# Tuning a helical minibinder against a Roadblock/LAMTOR2 domain

The target was a Roadblock/LAMTOR2 domain-containing protein from the fungal family Omphalotaceae, possibly just one domain of the full protein.

Target sequence: MLKLSTLHTYLSQVLDLPDLHTAILLTPAGQLVCYASDSTRSKEDVRVAVGITGGSFVEVEEHGYAILEAEGKPHLGRIYVQAINELPDGKNNVAAEGWQPLMIVALAFTHGYDEASVQAKARAFADHLAKALHKHRDYLTAPKPPPSSISSPTTVR

Starting binder, 85 residues: SNDEELIIIVYFIGYLIKPTESRYQKFLRILKRMVKEAKKEGKEEEAKEALEEILEQLEEYIEENPNVSEKIYKMKKKIENLINQ

Predicted complex (target, then binder):
């Protein structure tokens, strides 16, 4: 049985302490599923990182990733946000209207840490998890709330 | 098998994403099956440990998402009952 503690262990393996200090797994709606962090980091630091990451989802849906400054919490450093996709071939990972990732991983790291290393770790984790989840896309994705401009439900009124 | 173990995680995450009655029943059904199969094999303690891990993650989810649906608390109570039986 693949236990949830195994998922926490996978996230912990991404860390490179003390600089790559926090790894967060989120639903496409921004809900925290699991996290791993340096033992010196508070849960409030994780909550702030989750909130900041949630603000990037439009960019992540469009480009597959985003890199953010932790405004108001400079000790968190930067956050690399990576979409977890179902398409391992990646050739046509085009953001169609209404597309959303399977899940989202966010890695918080200090300003001095090599960004390319963070990207490589995030992509490796995302590819690994996507292979496990790809056949469950319909179950794992929720309908996007409509912006006011594109809703087309038939109304009885 | 690995597919069955993965499906428990998928049903858990799916319920967190959209806590519908249908998803509640699907997740509950797979948890009850796990417990029943564990009893047949003399692995009740392993099933209890797995339920306790799910409960811990659910409690952490509630703590980090303070305005969660009452349906999440419904599942929490049900898992607690399964552990205590």
């Amino acid at each position: 049985m693949l236990k949830l503690s195994t998922l926490h262990t996978y996230l912990s393996q991404v860390l490179d302490l003390p600089d790559l200090h926090t790894a967060i797994l989120l639903t496409p709606a921004g809900q925290l599923v699991c996290y791993a962090s340096d033992s010196t980091r508070s849960k409030e630091d994780v909550r702030v990182a989750v909130g900041i990451t949630g603000g990037s989802f439009v960019e992540v849906e469009e480009h597959g990733y985003a890199i953010l400054e932790a405004e108001g919490k400079p000790h968190l450093g930067r956050i690399y946000v990576q979409a977890i996709n179902e398409l391992p071939d990646g050739k046509n990972n085009v953001a169609a209207e209404g597309w959303q990732p399977l899940m989202i991983v966010a890695l918080a790291f200090t300003h001095g840490y090599d960004e390319a290393s963070v990207q490589a770790k995030a992509r490796a984790f995302a590819d690994h998890l996507a292979k496990a989840l790809h056949k469950h896309r319909d179950y794992l994705t929720a309908p996007k709330p409509p912006p006011s401009s594109i809703s087309s439900p038939t109304t009885v009124r | 098998s690995n597919d069955e173990e993965l499906i428990i995680i998928v049903y858990f995450i799916g319920y967190l994403i959209k806590p519908t009655e249908s998803r509640y029943q699907k997740f509950l059904r797979i948890l009850k099956r796990m417990v029943k199969e564990a009893k047949k094999e003399g692995k009740e303690e392993e099933a209890k440990e797995a339920l306790e891990e799910i409960l811990e993650q659910l409690e952490e989810y509630i703590e980090e998402n303070p305005n969660v649906s009452e349906k999440i608390y419904k599942m929490k109570k049900k898992i607690e009952n399964l552990i205590n039986q």

All the structures and outcomes described here were computed, and none was measured in an experiment.

The starting binder laid helix 1 across a largely hydrophobic stretch of the target, including Leu2, Leu4, Val33, Met103, Tyr139 and Leu140. From helix 2, the binder's Arg23 hydrogen-bonded to the backbone of that same tyrosine. Helix 3 ran past the target's Leu4, Ser5 and Gln31, ending in glutamates that formed salt bridges with target Lys43 and Arg47.

Each variant was made from the baseline, meaning the best design up to that point, and compared with it. All changes were in the binder.

## 1. Y61F

Y61F left predicted binding unchanged. In helix 3, the binder's Tyr61 had rested against the target's Gln31 and hydrogen-bonded to it. Phenylalanine kept the packing without the hydroxyl, and binder Asn65 also came into contact with that glutamine. The hydrogen bond appeared dispensable, but the starting design remained the baseline.

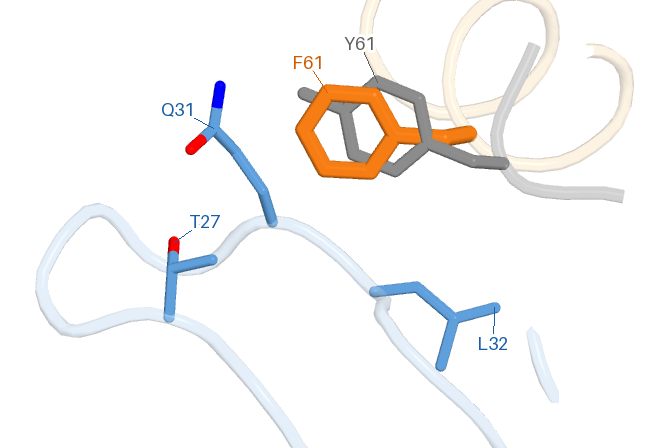
Y61F beside target Thr27, Gln31 and Leu32, with the old side chain in gray, the new one in orange and target residues in blue. In every panel, a dashed line is a polar contact in that particular model; only those that persist from model to model count as bonds in the text.

## 2. F12I and I17V

Pairing F12I with I17V reduced predicted binding. In helix 1, the binder's Phe12 had covered target Leu4, while its Ile17 had met target Thr27 and Leu140. The variant could not be placed reliably on the target, so its contacts were unknown. Shrinking both side chains may have removed too much hydrophobic surface, and neither change was kept.

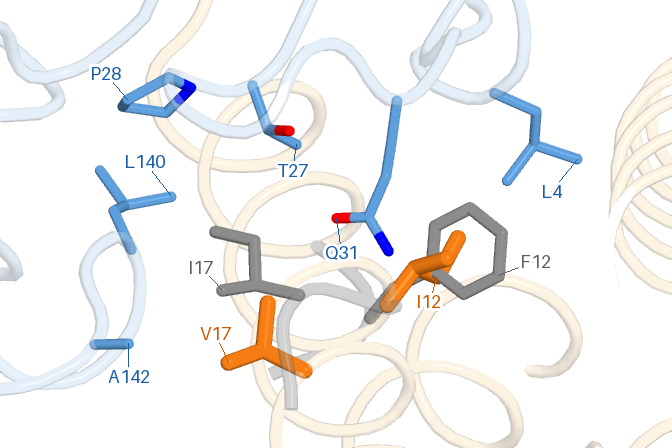
F12I and I17V, with target residues including Leu4, Thr27 and Leu140.

## 3. I7L and Y61F

With I7L and Y61F together, predicted binding improved, and the pair entered the baseline. Binder Phe61 again lay against target Gln31, while position 7 in helix 1 only grazed target His136 before and after. Nearby, binder Ile9 gained contact with target Lys3, and binder Glu5 lost it with target Leu2.

Since Y61F alone had been neutral, I7L seemed to make the difference, by itself or in combination. Its own contacts did not explain why.

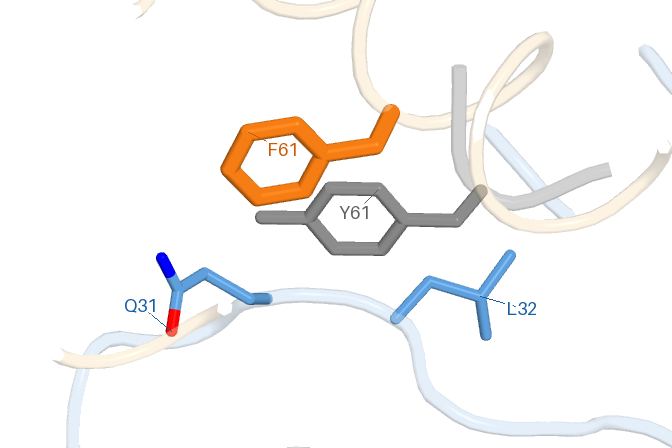
Y61F next to the target's Gln31 and Leu32.

## 4. Q57I

Predicted binding was about the same after Q57I. The binder's Gln57, in helix 3, had only brushed target Val33 and Cys34, and isoleucine merely brushed the valine. The more hydrophobic side chain found no substantial packing and was not retained.

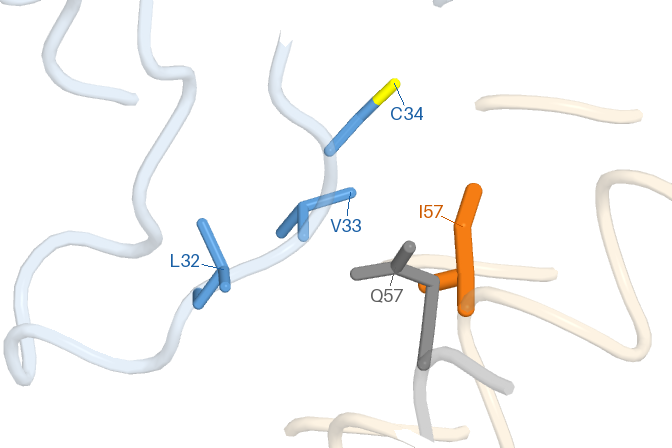
Q57I near target Leu32, Val33 and Cys34.

## 5. E60L and E64F

E60L and E64F jointly improved predicted binding. In helix 3, binder Glu60 had formed a salt bridge with target Lys43, which leucine traded for packing against target Tyr35. Binder Glu64 had leaned on target Arg47, whereas phenylalanine spread across the target's Leu32, Tyr35, Val46 and Arg47. Binder Asn65 also picked up target Gln31.

Despite its positive charges, this patch offered plenty of nonpolar surface, and burying it probably outweighed the lost salt bridge. Both changes were carried forward.

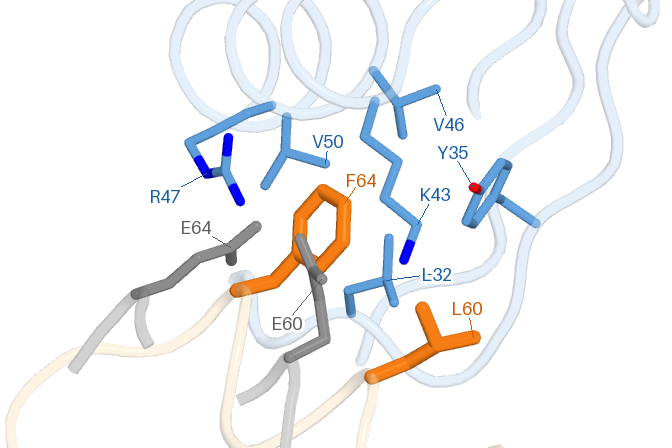
E60L and E64F among target Leu32, Tyr35, Lys43, Val46, Arg47 and Val50.

## 6. L16M and L60I

Combining L16M with L60I made no clear difference to predicted binding. The binder's Leu16, in helix 1, had skimmed target Gln31 and Val33, and methionine brought a backbone hydrogen bond to that glutamine. Binder Ile60 sat on target Tyr35 as leucine had.

Elsewhere, binder Ile17 reached target Ala142, while binder Val10 and Gln57 lost their packing on target Leu140 and Leu4, respectively. Gains and losses may have cancelled, and the baseline stood.

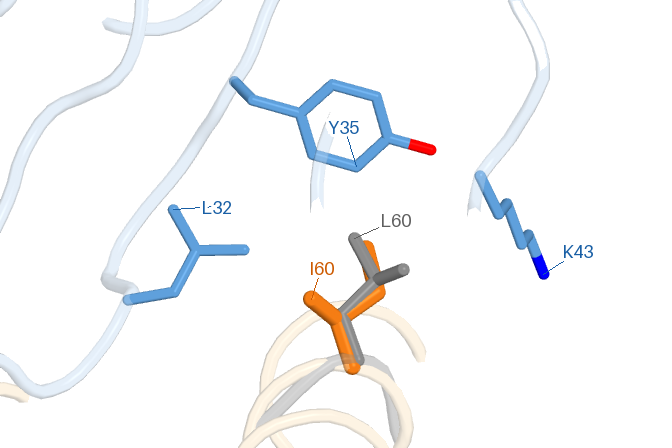
L60I with the target's Leu32, Tyr35 and Lys43.

## 7. Y11F and F64L

The variant carrying Y11F and F64L showed essentially unchanged predicted binding and was set aside. In helix 1, binder Phe11 preserved the tyrosine's contact with target Tyr139. Binder Leu64 held on to target Leu32 and Arg47 but no longer reached Tyr35 or Val46.

Binder Leu16 and Ile17 gained contacts, while binder Glu53 lost its hydrogen bond to target Ser5. A smaller hydrophobic residue seemed adequate at position 64, at least in this pairing.

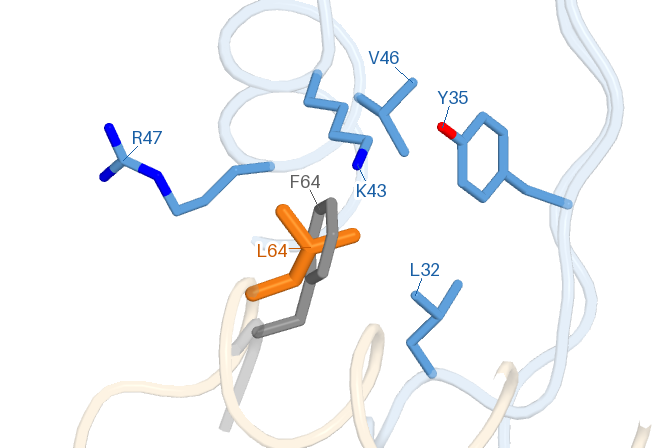
F64L amid target Leu32, Tyr35, Lys43, Val46 and Arg47.

## 8. G14N and R23D

G14N with R23D sharply reduced predicted binding, and both were dropped. The binder's Arg23 had lain against target Tyr139 and hydrogen-bonded to its backbone, but aspartate made no lasting contact. In helix 1, binder Gly14 had lightly touched target Tyr139 and Leu140, and asparagine grazed only the tyrosine.

New packing by binder Leu7, Ile8 and Met34 did not compensate. A short acid may have been a poor partner for the target's ring, or asparagine may have crowded the space glycine left open.

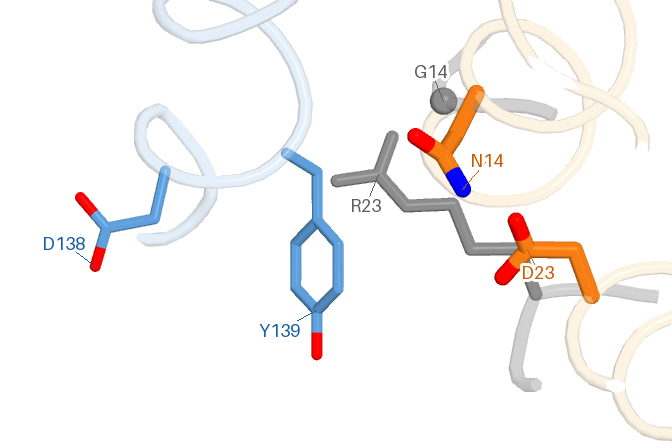
G14N and R23D beside target Asp138 and Tyr139.

## 9. L60E and E63D

Predicted binding held steady with L60E and E63D, so the baseline stayed as it was. The restored binder Glu60 packed against target Tyr35, and binder Asp63 kept the salt bridges that glutamate had made to target Lys43 and Arg47. Either acid apparently suited these basic residues. The tolerance at position 60 also hinted that E64F had mattered more in variant 5, though it was never tested alone.

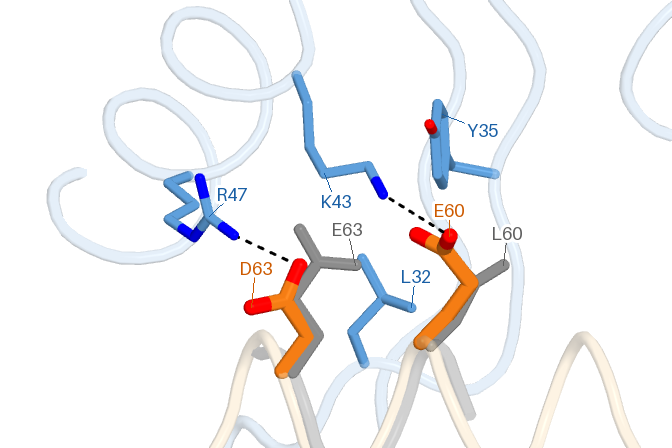
L60E and E63D with target Leu32, Tyr35, Lys43 and Arg47.

## 10. G14L

On its own, G14L reduced predicted binding and was discarded. Where glycine had sat at the edge of target Tyr139 and Leu140, leucine found no stable partner. Binder Val10 lost target Tyr139 and binder Ile13 lost target Leu140, while helix 1 gained contacts with the target's Pro28, Val33 and Leu133. The pattern suggested that added bulk nudged the helix out of its seat.

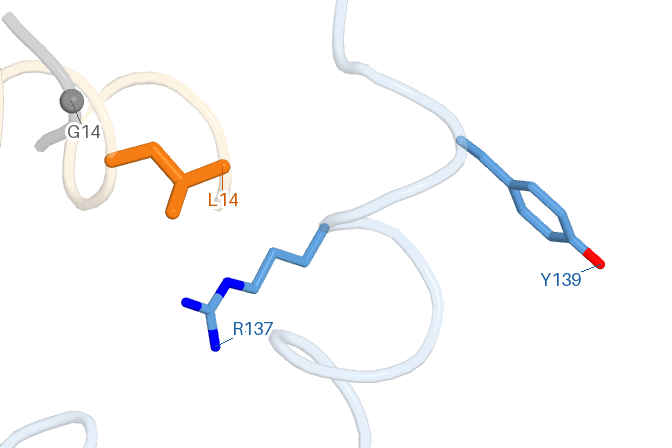
G14L near the target's Arg137 and Tyr139.

## 11. E5D and F64W

Predicted binding fell when E5D was combined with F64W. Early in helix 1, binder Glu5 had touched target Met1 and Lys3, and aspartate lost the methionine while forming a salt bridge to the lysine. Binder Trp64 retained phenylalanine's partners and added target Lys43 and Val50.

The wider contacts did not account for the decline. Tryptophan may have fitted awkwardly, or the shorter acid may have been costly, and neither was kept.

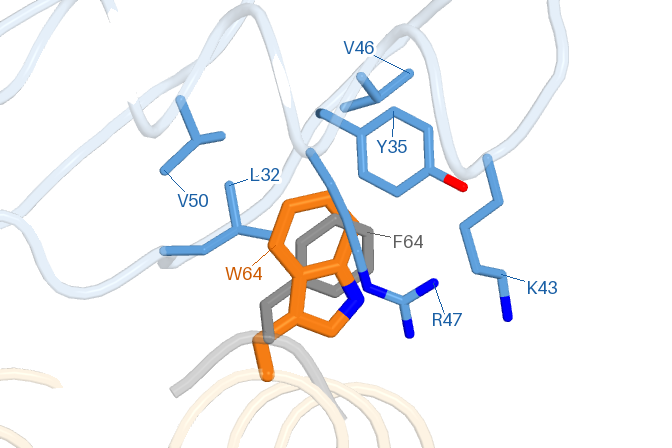
F64W among target Leu32, Tyr35, Lys43, Val46, Arg47 and Val50.

## 12. R23Y and I54Y

R23Y plus I54Y brought a large reduction in predicted binding. Binder Tyr23 still lay on target Tyr139, but its hydrogen bond went to the backbone of target Asp138. In helix 3, binder Tyr54 met target Leu4 as isoleucine had.

Although binder Ile17 and Lys26 gained contacts, binder Val10 came away from target Tyr139, and binder Phe12 from target Leu4. One or both new rings may have displaced helix 1. The pair was rejected.

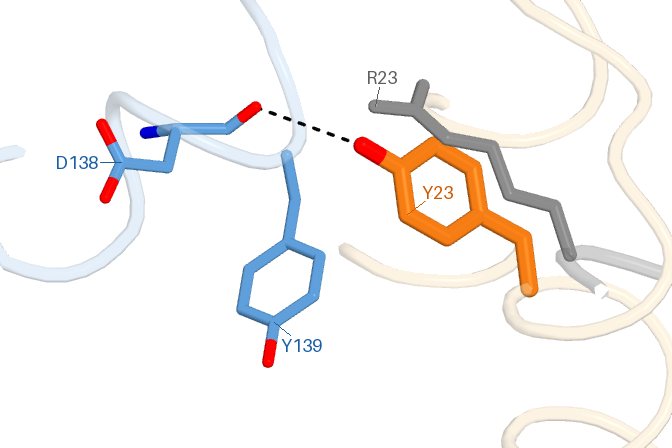
R23Y alongside target Asp138 and Tyr139.

## 13. R23V

R23V had no appreciable effect on predicted binding and was not adopted. Valine kept arginine's packing against target Tyr139 but lost the backbone hydrogen bond. Binder Lys26 formed a hydrogen bond to that tyrosine, and binder Val10 lost contact with target Leu140. Arginine was thus replaceable, perhaps because the ring stayed covered while a neighbor supplied a polar contact.

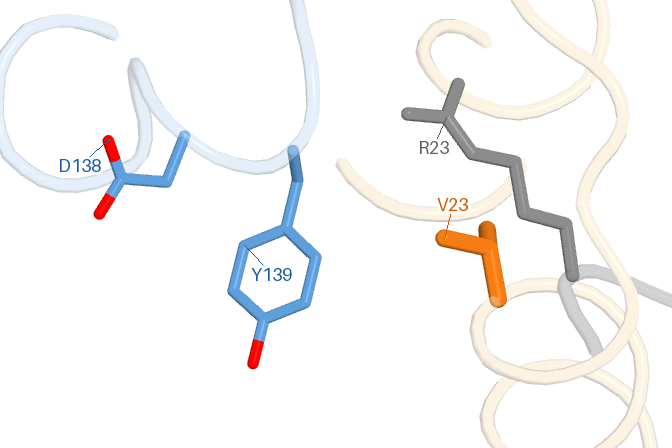
R23V next to the target's Asp138 and Tyr139.

## 14. V10Y

Predicted binding was greatly reduced by V10Y, so valine stayed. From the middle of helix 1, both side chains contacted the target's His136, Tyr139 and Leu140, leaving no lost partner to explain the drop. A plausible reading was that a recess suited to compact valine could not comfortably hold a large ring with a polar tip.

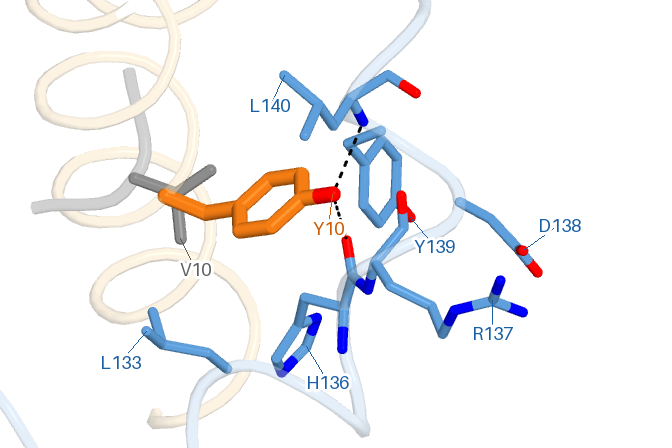
V10Y with target residues including Leu133, His136, Tyr139 and Leu140.

## 15. K18E and Q57A

Together, K18E and Q57A improved predicted binding and joined the baseline. Binder position 18, in a loop, had no persistent target contact as lysine or glutamate. In the preceding baseline, binder Gln57 had packed against target Leu4 and Cys34, whereas alanine only grazed the leucine. Binder Glu63 gained packing against target Lys43.

These contacts offered little explanation. Alanine's preference for helices or the binder's more negative charge might have helped, but the effects were not separated.

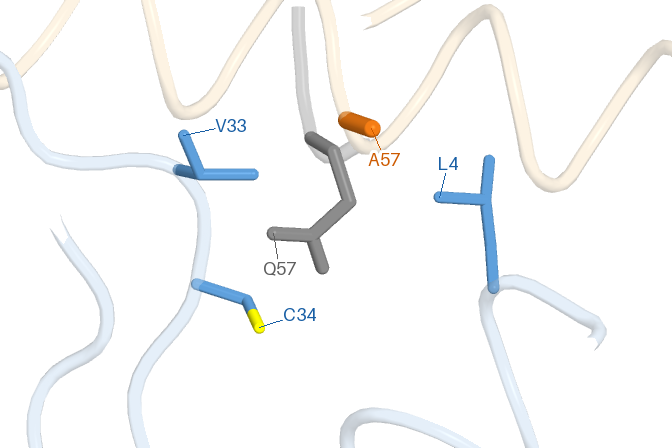
Q57A near target Leu4, Val33 and Cys34.

## 16. I54A and F64S

I54A and F64S reduced predicted binding, and neither went forward. Binder Ile54 had rested on target Leu4, which alanine scarcely reached. Binder Phe64 had covered the target's Leu32, Tyr35, Lys43, Val46 and Arg47, of which serine retained only Leu32. Both changes stripped away nonpolar packing, so either could have contributed.

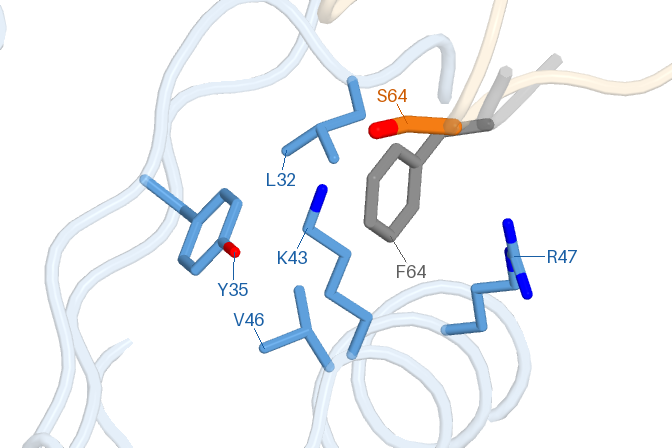
F64S with target Leu32, Tyr35, Lys43, Val46 and Arg47.

## 17. I9L

With I9L, predicted binding improved, and leucine was kept. This helix 1 position contacted the target's Leu2, Lys3 and Leu4 before and after. Binder Ala57 settled against target Leu4, while binder Glu53 lost its hydrogen bond to target Ser5. Leucine branches farther from the backbone than isoleucine and favors helices more, so it may have fitted the same surface with less strain.

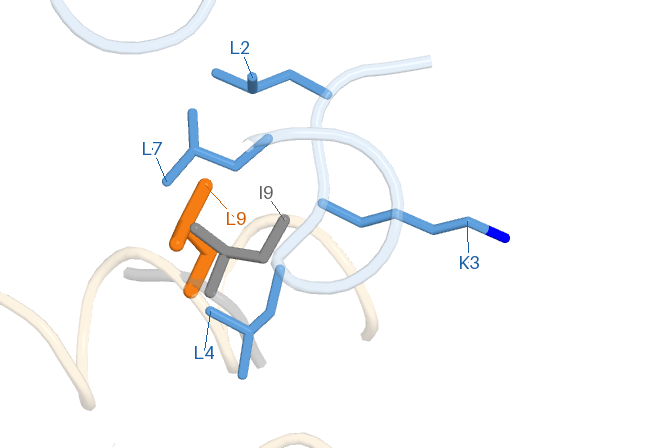
I9L beside the target's Leu2, Lys3, Leu4 and Leu7.

## The final design

The best design was variant 17, which carried I7L, I9L, K18E, Q57A, E60L, Y61F and E64F. Its predicted binding was greatly improved over the start, and its interface was modelled with confidence.

Final sequence: SNDEELLILVYFIGYLIEPTESRYQKFLRILKRMVKEAKKEGKEEEAKEALEEILEALELFIEFNPNVSEKIYKMKKKIENLINQ

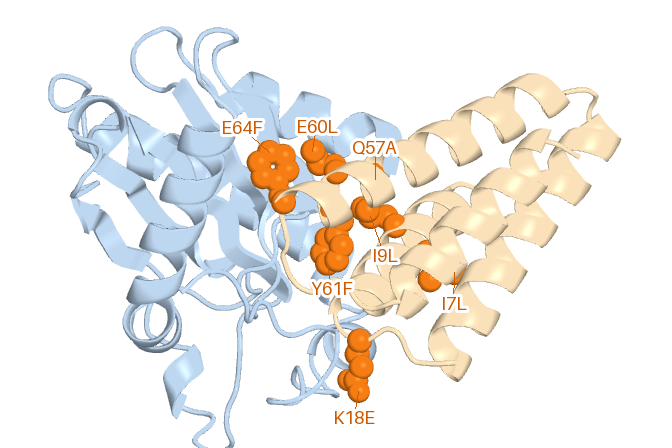
The whole final complex, with the target in pale blue, the binder in pale orange and side chains that differ from the start as orange spheres.

## What this target wanted from a binder

The predictions favored a closely fitted hydrophobic face on helix 1. That meant leucine at binder position 9 against the target's N-terminal residues, and compact valine at 10 against target His136, Tyr139 and Leu140. Binder Phe12, Ile13 and Ile17 extended the face across target Leu4, Met103 and Thr27, and glycine was preferred at binder position 14. In helix 2, either arginine or valine at position 23 could cover target Tyr139.

On helix 3, the favored design placed binder Ile54 and Ala57 against target Leu4, and an acid at position 63 opposite target Lys43 and Arg47. Phenylalanine at 64 covered the patch around target Leu32, Tyr35 and Val46, with leucine apparently a workable substitute. Binder positions 60 and 61 tolerated the alternatives tried.

The predictions argued most directly against bulky residues at binder positions 10 and 14. Paired changes also warned against shrinking 12 and 17 together or 54 and 64 together, and against G14N with R23D, R23Y with I54Y, and E5D with F64W. Overall, they favored covering the target's nonpolar patches with side chains sized to the available space.